The target is a bacterial GDSL-type esterase/lipase family protein.

Target sequence: MIVLQGINDMIHDPRTKDPALFAAGYREFVARLHAKGIKVIGATITPIKGWSGYDEQLETTRQGINEFVRTSGVFDAVVDFDKAIQDPADPLKIKPEFDAGDHLHPSDAGNAALAAAVDLGTL

Starting nanobody (both chains are numbered sequentially as shown, not by an antibody scheme): QVQLQESGGGLVQAGGSLRLSCAASGSIADALFLTWYRQAPGKQREWVATMFRNGGTTYASSVEGRFTLSRDNAKNTVYLQMNSLKPEDTAVYYCNLDVRRDEYWGQGTQVTVSS

This is the structural model for those sequences.
Amino acid sequence: MIVLQGINDMIHDPRTKDPALFAAGYREFVARLHAKGIKVIGATITPIKGWSGYDEQLETTRQGINEFVRTSGVFDAVVDFDKAIQDPADPLKIKPEFDAGDHLHPSDAGNAALAAAVDLGTL
Amino acid sequence: QVQLQESGGGLVQAGGSLRLSCAASGSIADALFLTWYRQAPGKQREWVATMFRNGGTTYASSVEGRFTLSRDNAKNTVYLQMNSLKPEDTAVYYCNLDVRRDEYWGQGTQVTVSS
Repeated sequence: MIVLQGINDMIHDPRTKDPALFAAGYREFVARLHAKGIKVIGATITPIKGWSGYDEQLETTRQGINEFVRTSGVFDAVVDFDKAIQDPADPLKIKPEFDAGDHLHPSDAGNAALAAAVDLGTL
Repeated sequence: QVQLQESGGGLVQAGGSLRLSCAASGSIADALFLTWYRQAPGKQREWVATMFRNGGTTYASSVEGRFTLSRDNAKNTVYLQMNSLKPEDTAVYYCNLDVRRDEYWGQGTQVTVSS
């Protein structure tokens, strides 16, 4: 079983990247793993507001990819990492205790919260 | 099955404007991605812009600030407003609708921008 989150692909040169092509990559990757008998959990992309590379088009892409993850039916299961570590006061940000300090990477507590979200999703 | 029909292409002088339409034969409300591509002769197809299901839009850097997506769900139509057109915008423009595992393409509409 593999958890797939696309945050690194999204943030690498996002202004030239076709969002539909990004989703096609997920479909191809899942198909390859299924051919090997491996189940895939799709994870939503965690909040990024406040990150030094943040812009509004990147946030728009994140929301669109997260809708794809939640609703497409491509994955064997879905885990909502975005919801698991978002700040209730500003859901576009990682909750402060879950933030490594750069508004992108989870802290140790943040990674524990993500791991817990996976465990609940597999019940 | 959804069929897509582009319209609104034509010949326009540099600096001019065109509005492309993509009319769908069925609902576009459930589309995860509504995308315009373009292809000039001898070049690979190029991504232009995407509208997401929630109405958010993203644009290729070559068109950002000049092109604007919109849609009318009641008419099942997506629009691409193209302003400040340049000769390098000359291409056949294709509308694409992506619904889960199904992908639908229009036949394309020619845009020609003269200097």

Every structure and outcome here comes from computer prediction, and none from an experiment.

## Mutant 1: T57→K

Q: What happens when the nanobody's CDR2 gains a positive charge through T57→K?

A: Computed binding goes up, and this mutant becomes the working design. The threonine only grazes target Q57 and T60, and the longer lysine does the same, so the contacts do not explain the gain.

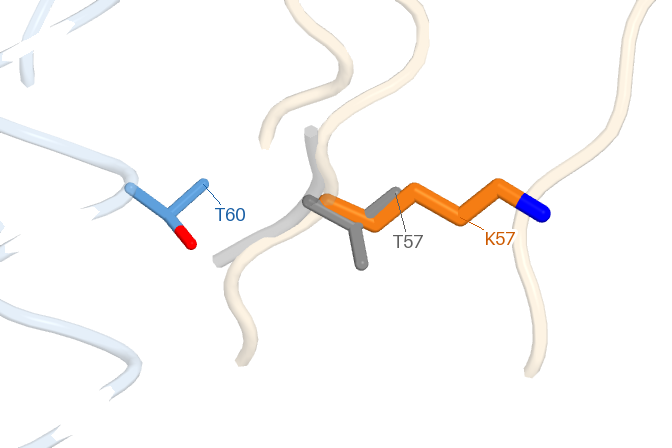
T57→K beside target T60, with the old side chain in gray, the new one in orange and the target in blue. Each close-up shows one of several predicted models, with close polar atoms joined by dashes; only those that persist from model to model count as bonds in the text.

## Mutant 2: L32→I and R53→Y

Q: How does the binder fare with L32→I in CDR1 and R53→Y in CDR2?

A: The pair is expected to hurt and is set aside. Isoleucine keeps the leucine's contacts with target E67, F68 and S72. Tyrosine lies against target G64 and E67 but gives up the arginine's salt bridge to E67. That loss may matter, though hydrogen bonds also shift elsewhere and neither mutation is tested alone.

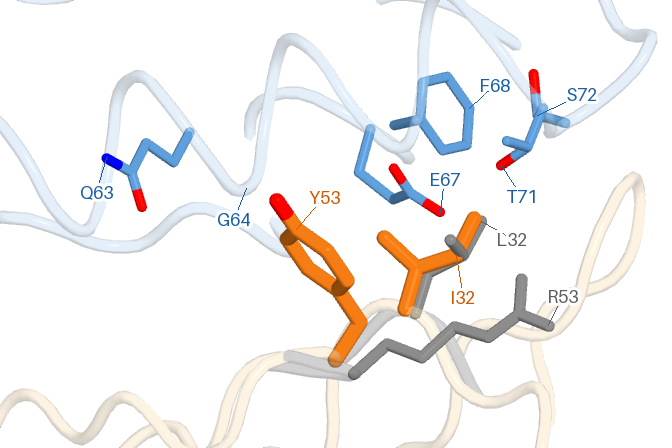
L32→I and R53→Y with target Q63, G64, E67, F68, T71 and S72.

## Mutant 3: Y59→L

Q: What does Y59→L, replacing an aromatic ring in CDR2, do?

A: Computed binding holds level, and the working design keeps Y59. The tyrosine hydrogen-bonds to target Q57 through its backbone, whereas leucine only brushes that residue. Neither the ring nor that bond appears essential.

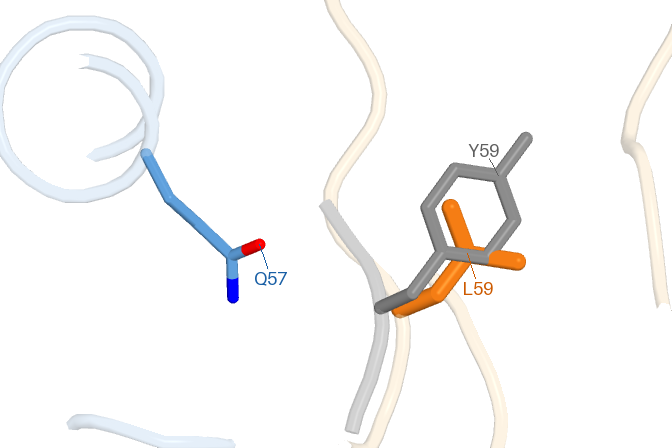
Y59→L next to target Q57.

## Mutant 4: T50→K

Q: What follows from T50→K, a lysine at the start of CDR2?

A: It is expected to reduce affinity, so T50 stays. The small threonine rests on target P19. Lysine instead forms a salt bridge with target E56 and a hydrogen bond with T60, and the nanobody sits differently. Attractive new bonds may not repay the cost of disturbing the original fit.

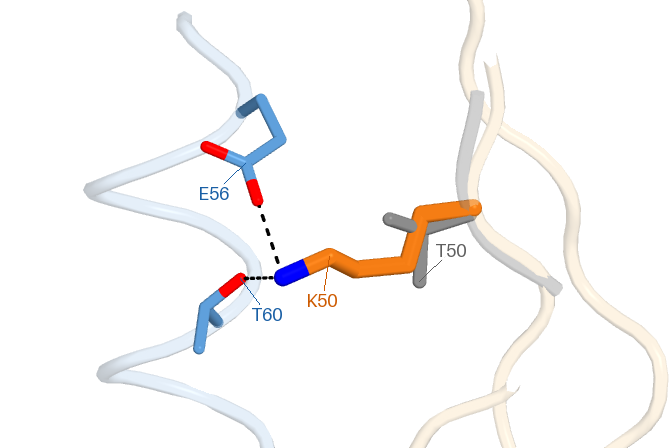
T50→K with target E56 and T60, the old binder laid onto the new pose.

## Mutant 5: T35→K

Q: And the same exchange in CDR1, T35→K?

A: Computed binding goes down sharply, and the mutation is dropped. Threonine lies just within reach of target D18 and A20. With lysine, no reliable placement of the nanobody emerges. There may be too little room for a long, charged side chain, even with an aspartate nearby.

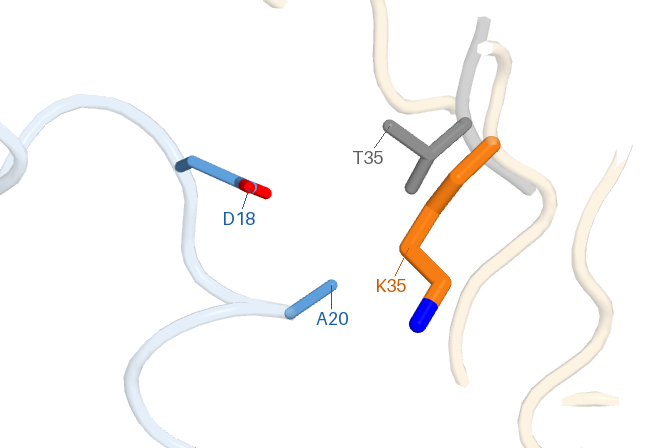
T35→K near target D18 and A20.

## Mutant 6: G56→Y

Q: What if a CDR2 glycine acquires a ring, as in G56→Y?

A: This is expected to hurt badly, so G56 remains. Glycine scarcely meets target T60, while tyrosine presses against T60 and Q63. Elsewhere, binder L32 leaves target E67, and binder R101 loses a backbone hydrogen bond to target R27. The loop may depend on glycine's small size or unusual backbone freedom.

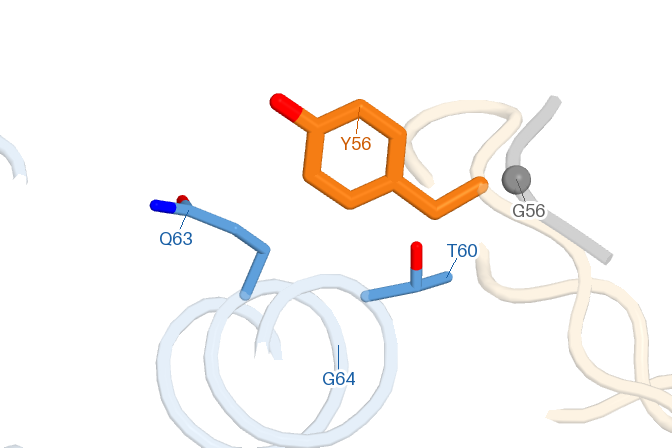
G56→Y with target T60, Q63 and G64.

## Mutant 7: F52→I and R53→Y

Q: What comes of changing two CDR2 neighbours, F52→I and R53→Y?

A: Together they are expected to enhance affinity, and both enter the working design. Phenylalanine touches target P19, T60, T61 and G64; the smaller isoleucine settles on T60, Q63 and G64. Tyrosine keeps contact with target E67, without the arginine's salt bridge.

Binder T50 and N54 gain hydrogen bonds to target D18 and Q63, respectively, although CDR1 sheds some packing. R53→Y also appears in the unfavourable mutant 2, so its partner seems to matter. Perhaps isoleucine lets the loop sit better on the target helix, but the gain belongs to the pair.

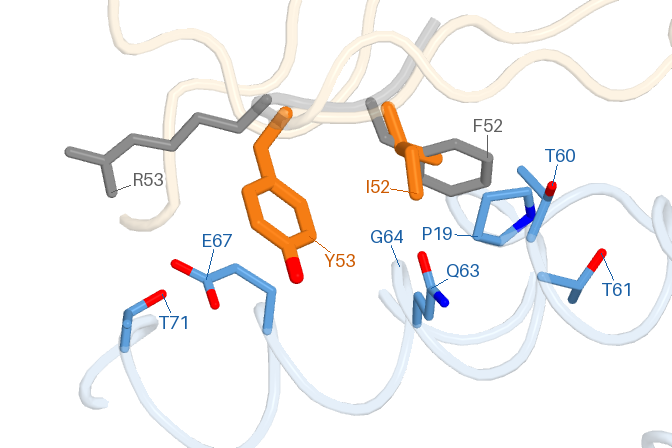
F52→I and R53→Y among target P19, T60, T61, Q63, G64 and E67.

## Mutant 8: T58→Y

Q: How does CDR2 respond to T58→Y?

A: Computed binding goes down a long way, and T58 is retained. Threonine sits against target Q57 and T60. Tyrosine spreads over target K17, D18, P19 and Q57 and hydrogen-bonds to T61. Meanwhile, binder Y37 loses its hydrogen bond to target D18, and binder W47 leaves target K17 while gaining a bond to D18. The ring plausibly intrudes on a patch the framework already serves.

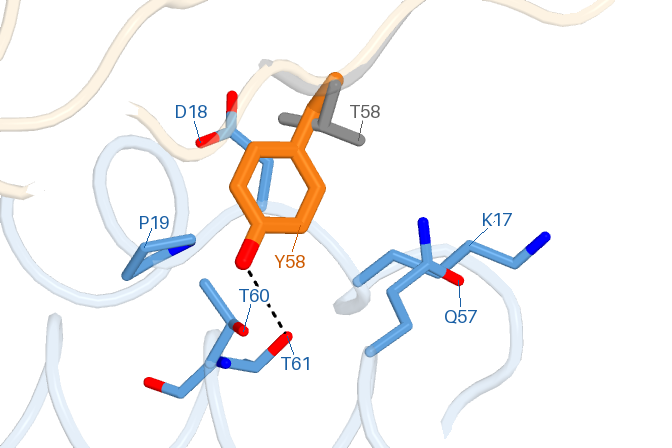
T58→Y with target K17, D18, P19, Q57, T60 and T61, the old binder laid onto the new pose.

## Mutant 9: I52→R

Q: What is the effect of I52→R, another charge in CDR2?

A: It is expected to reduce affinity greatly and is not kept. Isoleucine fits against target T60, Q63 and G64, whereas the arginine mutant has no dependable predicted arrangement. Glycine leaves the helix backbone exposed here, and a long, charged group is probably hard to bury against it.

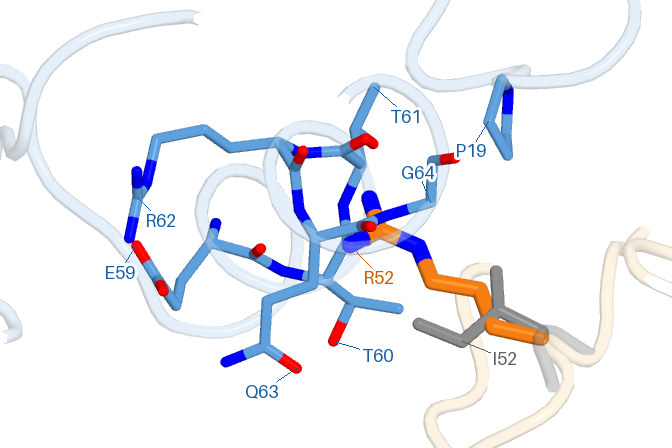
I52→R laid onto the earlier design's pose, near target P19 and E59 through G64.

## Mutant 10: K57→E

Q: Does reversing a CDR2 charge with K57→E make a difference?

A: Computed binding is about unchanged, and K57 stays. Both side chains merely skim target Q57 and T60. Since opposite charges fare alike, positive charge is unlikely to explain the gain in mutant 1.

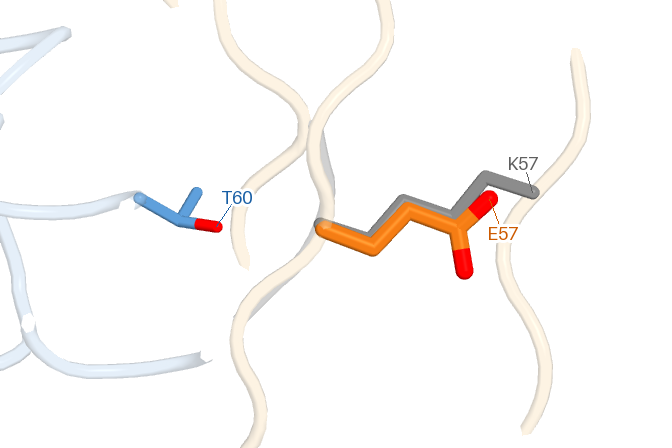
K57→E beside target T60.

## Mutant 11: Y53→A and G56→Y

Q: Suppose the tyrosine moves along CDR2, through Y53→A and G56→Y. What then?

A: Computed binding goes down steeply, and neither mutation is adopted. Alanine hardly reaches target E67, where the ring used to lie, and binder R100 stops packing there too. The new tyrosine again meets target T60 and Q63. G56→Y is very costly alone in mutant 6, so it could account for this result, leaving alanine's share unknown.

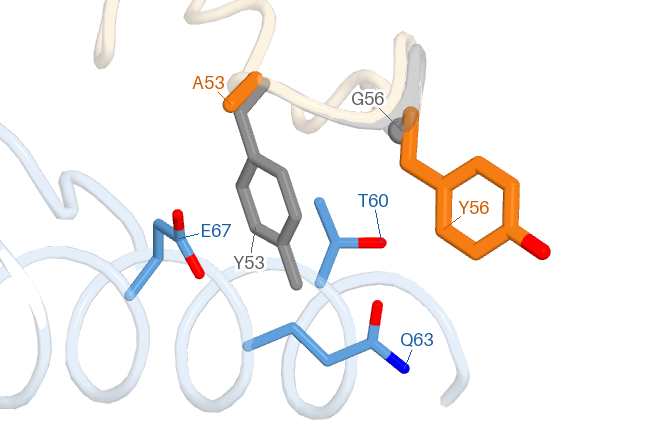
Y53→A and G56→Y with target T60, Q63 and E67.

## Mutant 12: L32→F

Q: What does a larger hydrophobic residue in CDR1, L32→F, bring?

A: Predicted affinity stays much the same, so the working design retains L32. Phenylalanine keeps the leucine's contacts with target E67 and F68 and adds T71 and S72. Binder F33 and Y53 also gain packing, but binder R100 loses its links to target R27 and E67. The gains and losses may cancel.

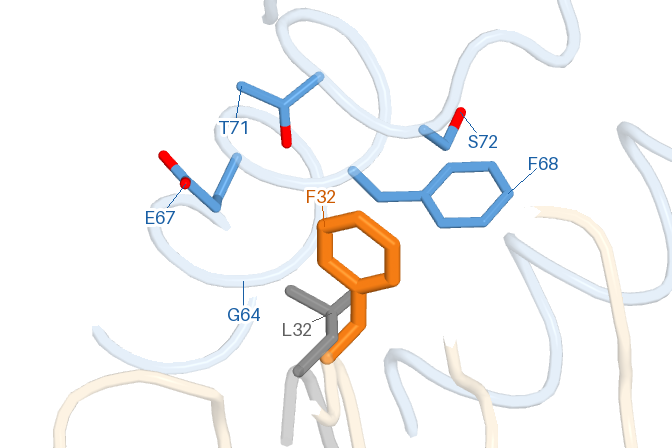
L32→F with target G64, E67, F68, T71 and S72.

## Mutant 13: D98→W

Q: What happens in CDR3 when D98→W exchanges an acid for a large aromatic?

A: The mutation is expected to help, and it joins the working design. Aspartate makes a salt bridge with target R27. Tryptophan gives that up and lies across target A20, A23, A24, R27 and F68. Binder R101 also gains hydrogen bonds to target R27 and G73 and contact with V74, while binder T50 and R100 lose hydrogen bonds.

Small alanines, a phenyl ring and an arginine's carbon chain offer a largely nonpolar surface. Covering it is probably worth more than a salt bridge that must compete with water.

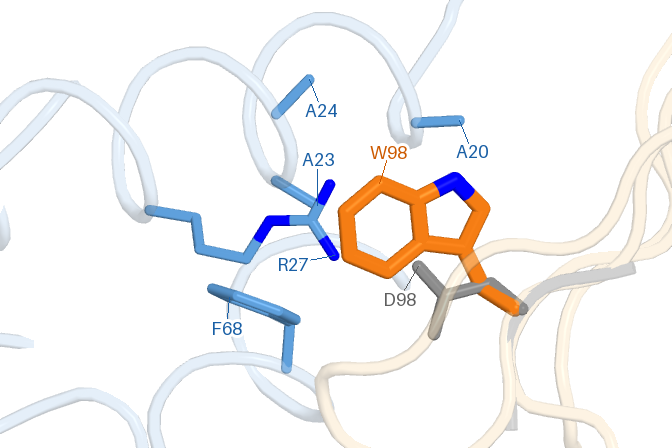
D98→W against target A20, A23, A24, R27 and F68.

## Mutant 14: T58→L

Q: Back in CDR2, how does T58→L compare?

A: It is expected to make little difference and is not carried forward. Leucine preserves the threonine's contacts with target Q57 and T60 and adds P19. Unlike tyrosine in mutant 8, it leaves the framework contacts intact, which suggests room for modest growth but not for a ring.

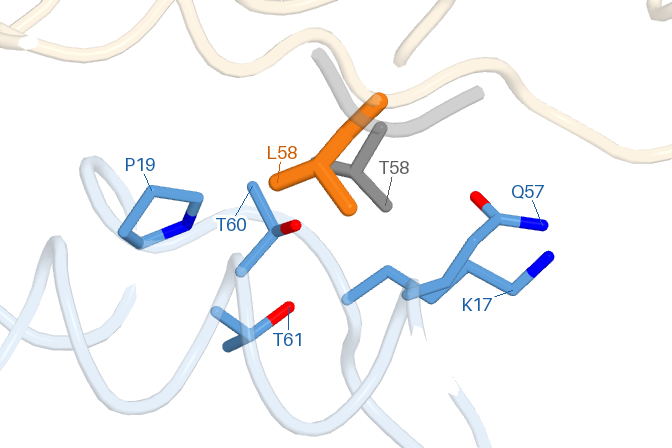
T58→L with target K17, P19, Q57, T60 and T61.

## Mutant 15: F33→W and N54→S

Q: What results from F33→W in CDR1 together with N54→S in CDR2?

A: Computed binding goes down, and both are left out. Tryptophan covers target P19, A20 and G64, as phenylalanine does, and extends to A23 and F68. Serine loses the asparagine's hydrogen bond to target Q63 and only brushes E67. The missing bond, the bulkier ring or both could be responsible.

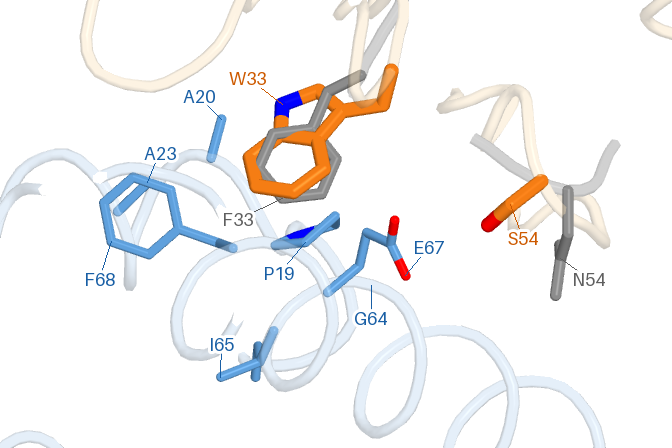
F33→W and N54→S with target P19, A20, A23, G64, E67 and F68.

## Mutant 16: I52→Y

Q: What if I52→Y returns an aromatic ring to this CDR2 position?

A: That is expected to reduce affinity, so I52 stays. Tyrosine keeps target T60 and G64, trades Q63 for P19 and T61, and hydrogen-bonds to T61. Binder F33 slips off target A20 and gains F68. The tyrosine's footprint matches the original phenylalanine's, supporting the idea that a compact, branched side chain suits this spot better.

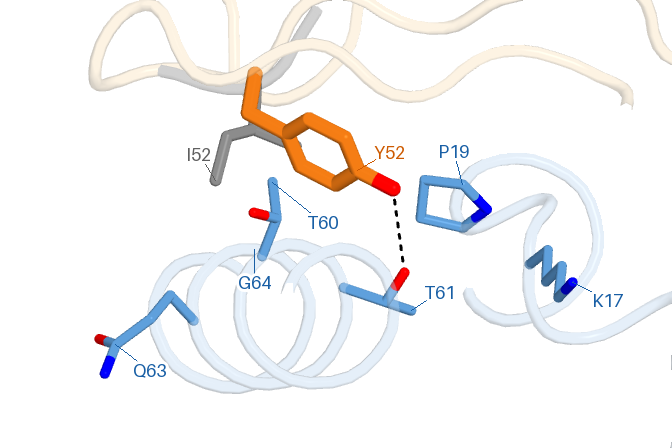
I52→Y with target K17, P19, T60, T61, Q63 and G64.

## Mutant 17: F33→G

Q: How does the binder respond to F33→G in CDR1?

A: This is expected to hurt, and F33 is kept. Phenylalanine spans target P19 and A20 on one helix and G64 on another, while glycine makes no lasting contact. Binder L32 picks up target S72, apparently too little to replace the ring's nonpolar packing.

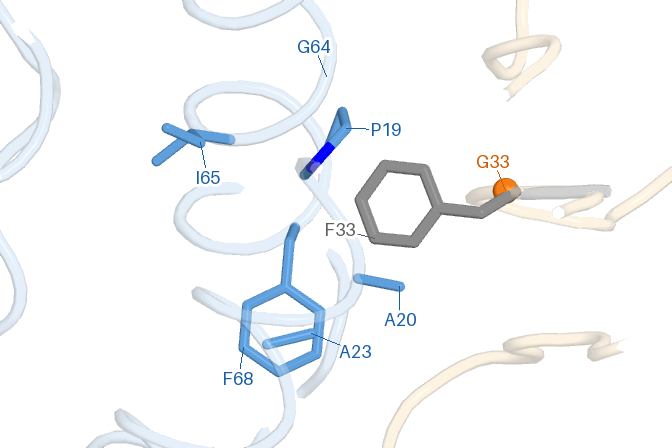
F33→G with target P19, A20, A23, G64, I65 and F68.

## Mutant 18: I52→R and R100→Y

Q: What do I52→R in CDR2 and R100→Y in CDR3 do together?

A: Computed binding goes down drastically, and the working design stands. Beforehand, isoleucine rests on target T60, Q63 and G64, and binder R100 only grazes target F68 and T71 through G73. Afterward, the complex cannot be modelled with confidence. I52→R does the same alone in mutant 9, making it the likely cause and leaving R100→Y unresolved.

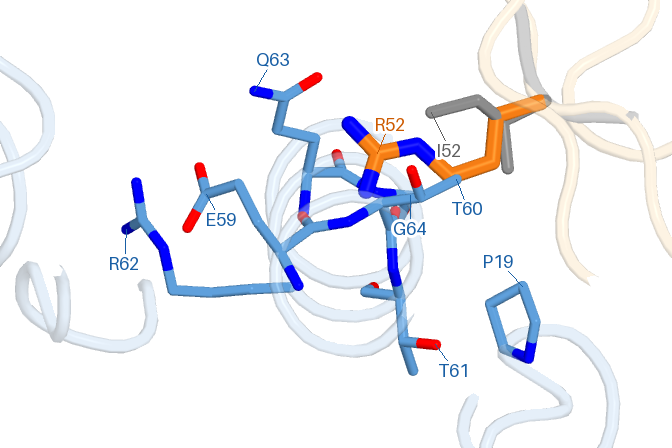
I52→R with the mutant laid onto the earlier design's pose, beside target P19 and E59 through G64.

## What this target wants

The best design overall carries F52→I, R53→Y, T57→K and D98→W. Its computed binding is far better than the starting nanobody's, and its interface is predicted with confidence.

Final sequence: QVQLQESGGGLVQAGGSLRLSCAASGSIADALFLTWYRQAPGKQREWVATMIYNGGKTYASSVEGRFTLSRDNAKNTVYLQMNSLKPEDTAVYYCNLWVRRDEYWGQGTQVTVSS

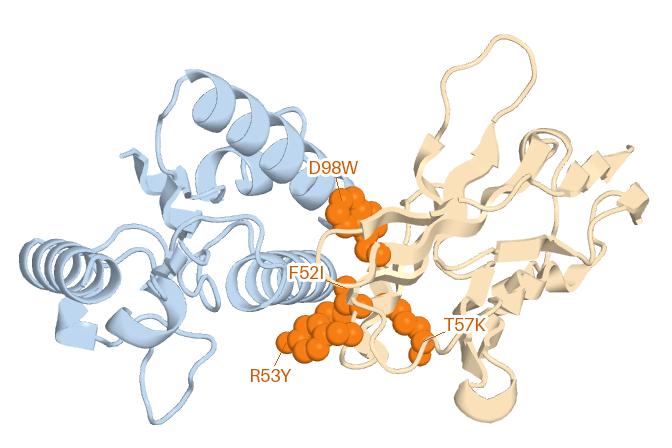
The whole final complex, with the target in pale blue, the binder in pale orange and the side chains that differ from the start as orange spheres.

The predictions favor nonpolar side chains sized to fit the target's helices. Binder position 98 suits a broad aromatic over target A20, A23, A24, R27 and F68. Position 33 favors phenylalanine over glycine, bridging the two helices, and position 32 accepts leucine or phenylalanine against target E67 and F68. At binder position 52, compact isoleucine fares best, in company with Y53 against target E67.

Polar contacts surround this core in the model: binder Y37 with target D18, binder N54 with target Q63, and binder R101 and E103 with target R27. Binder position 57 takes either charge, and positions 58 and 59 tolerate leucine.

The predictions disfavor long, positive side chains at binder positions 35, 50 and 52, and tyrosine at 52, 56 and 58. Several of these add contacts yet lower computed binding, so a new contact is best judged together with whatever it displaces.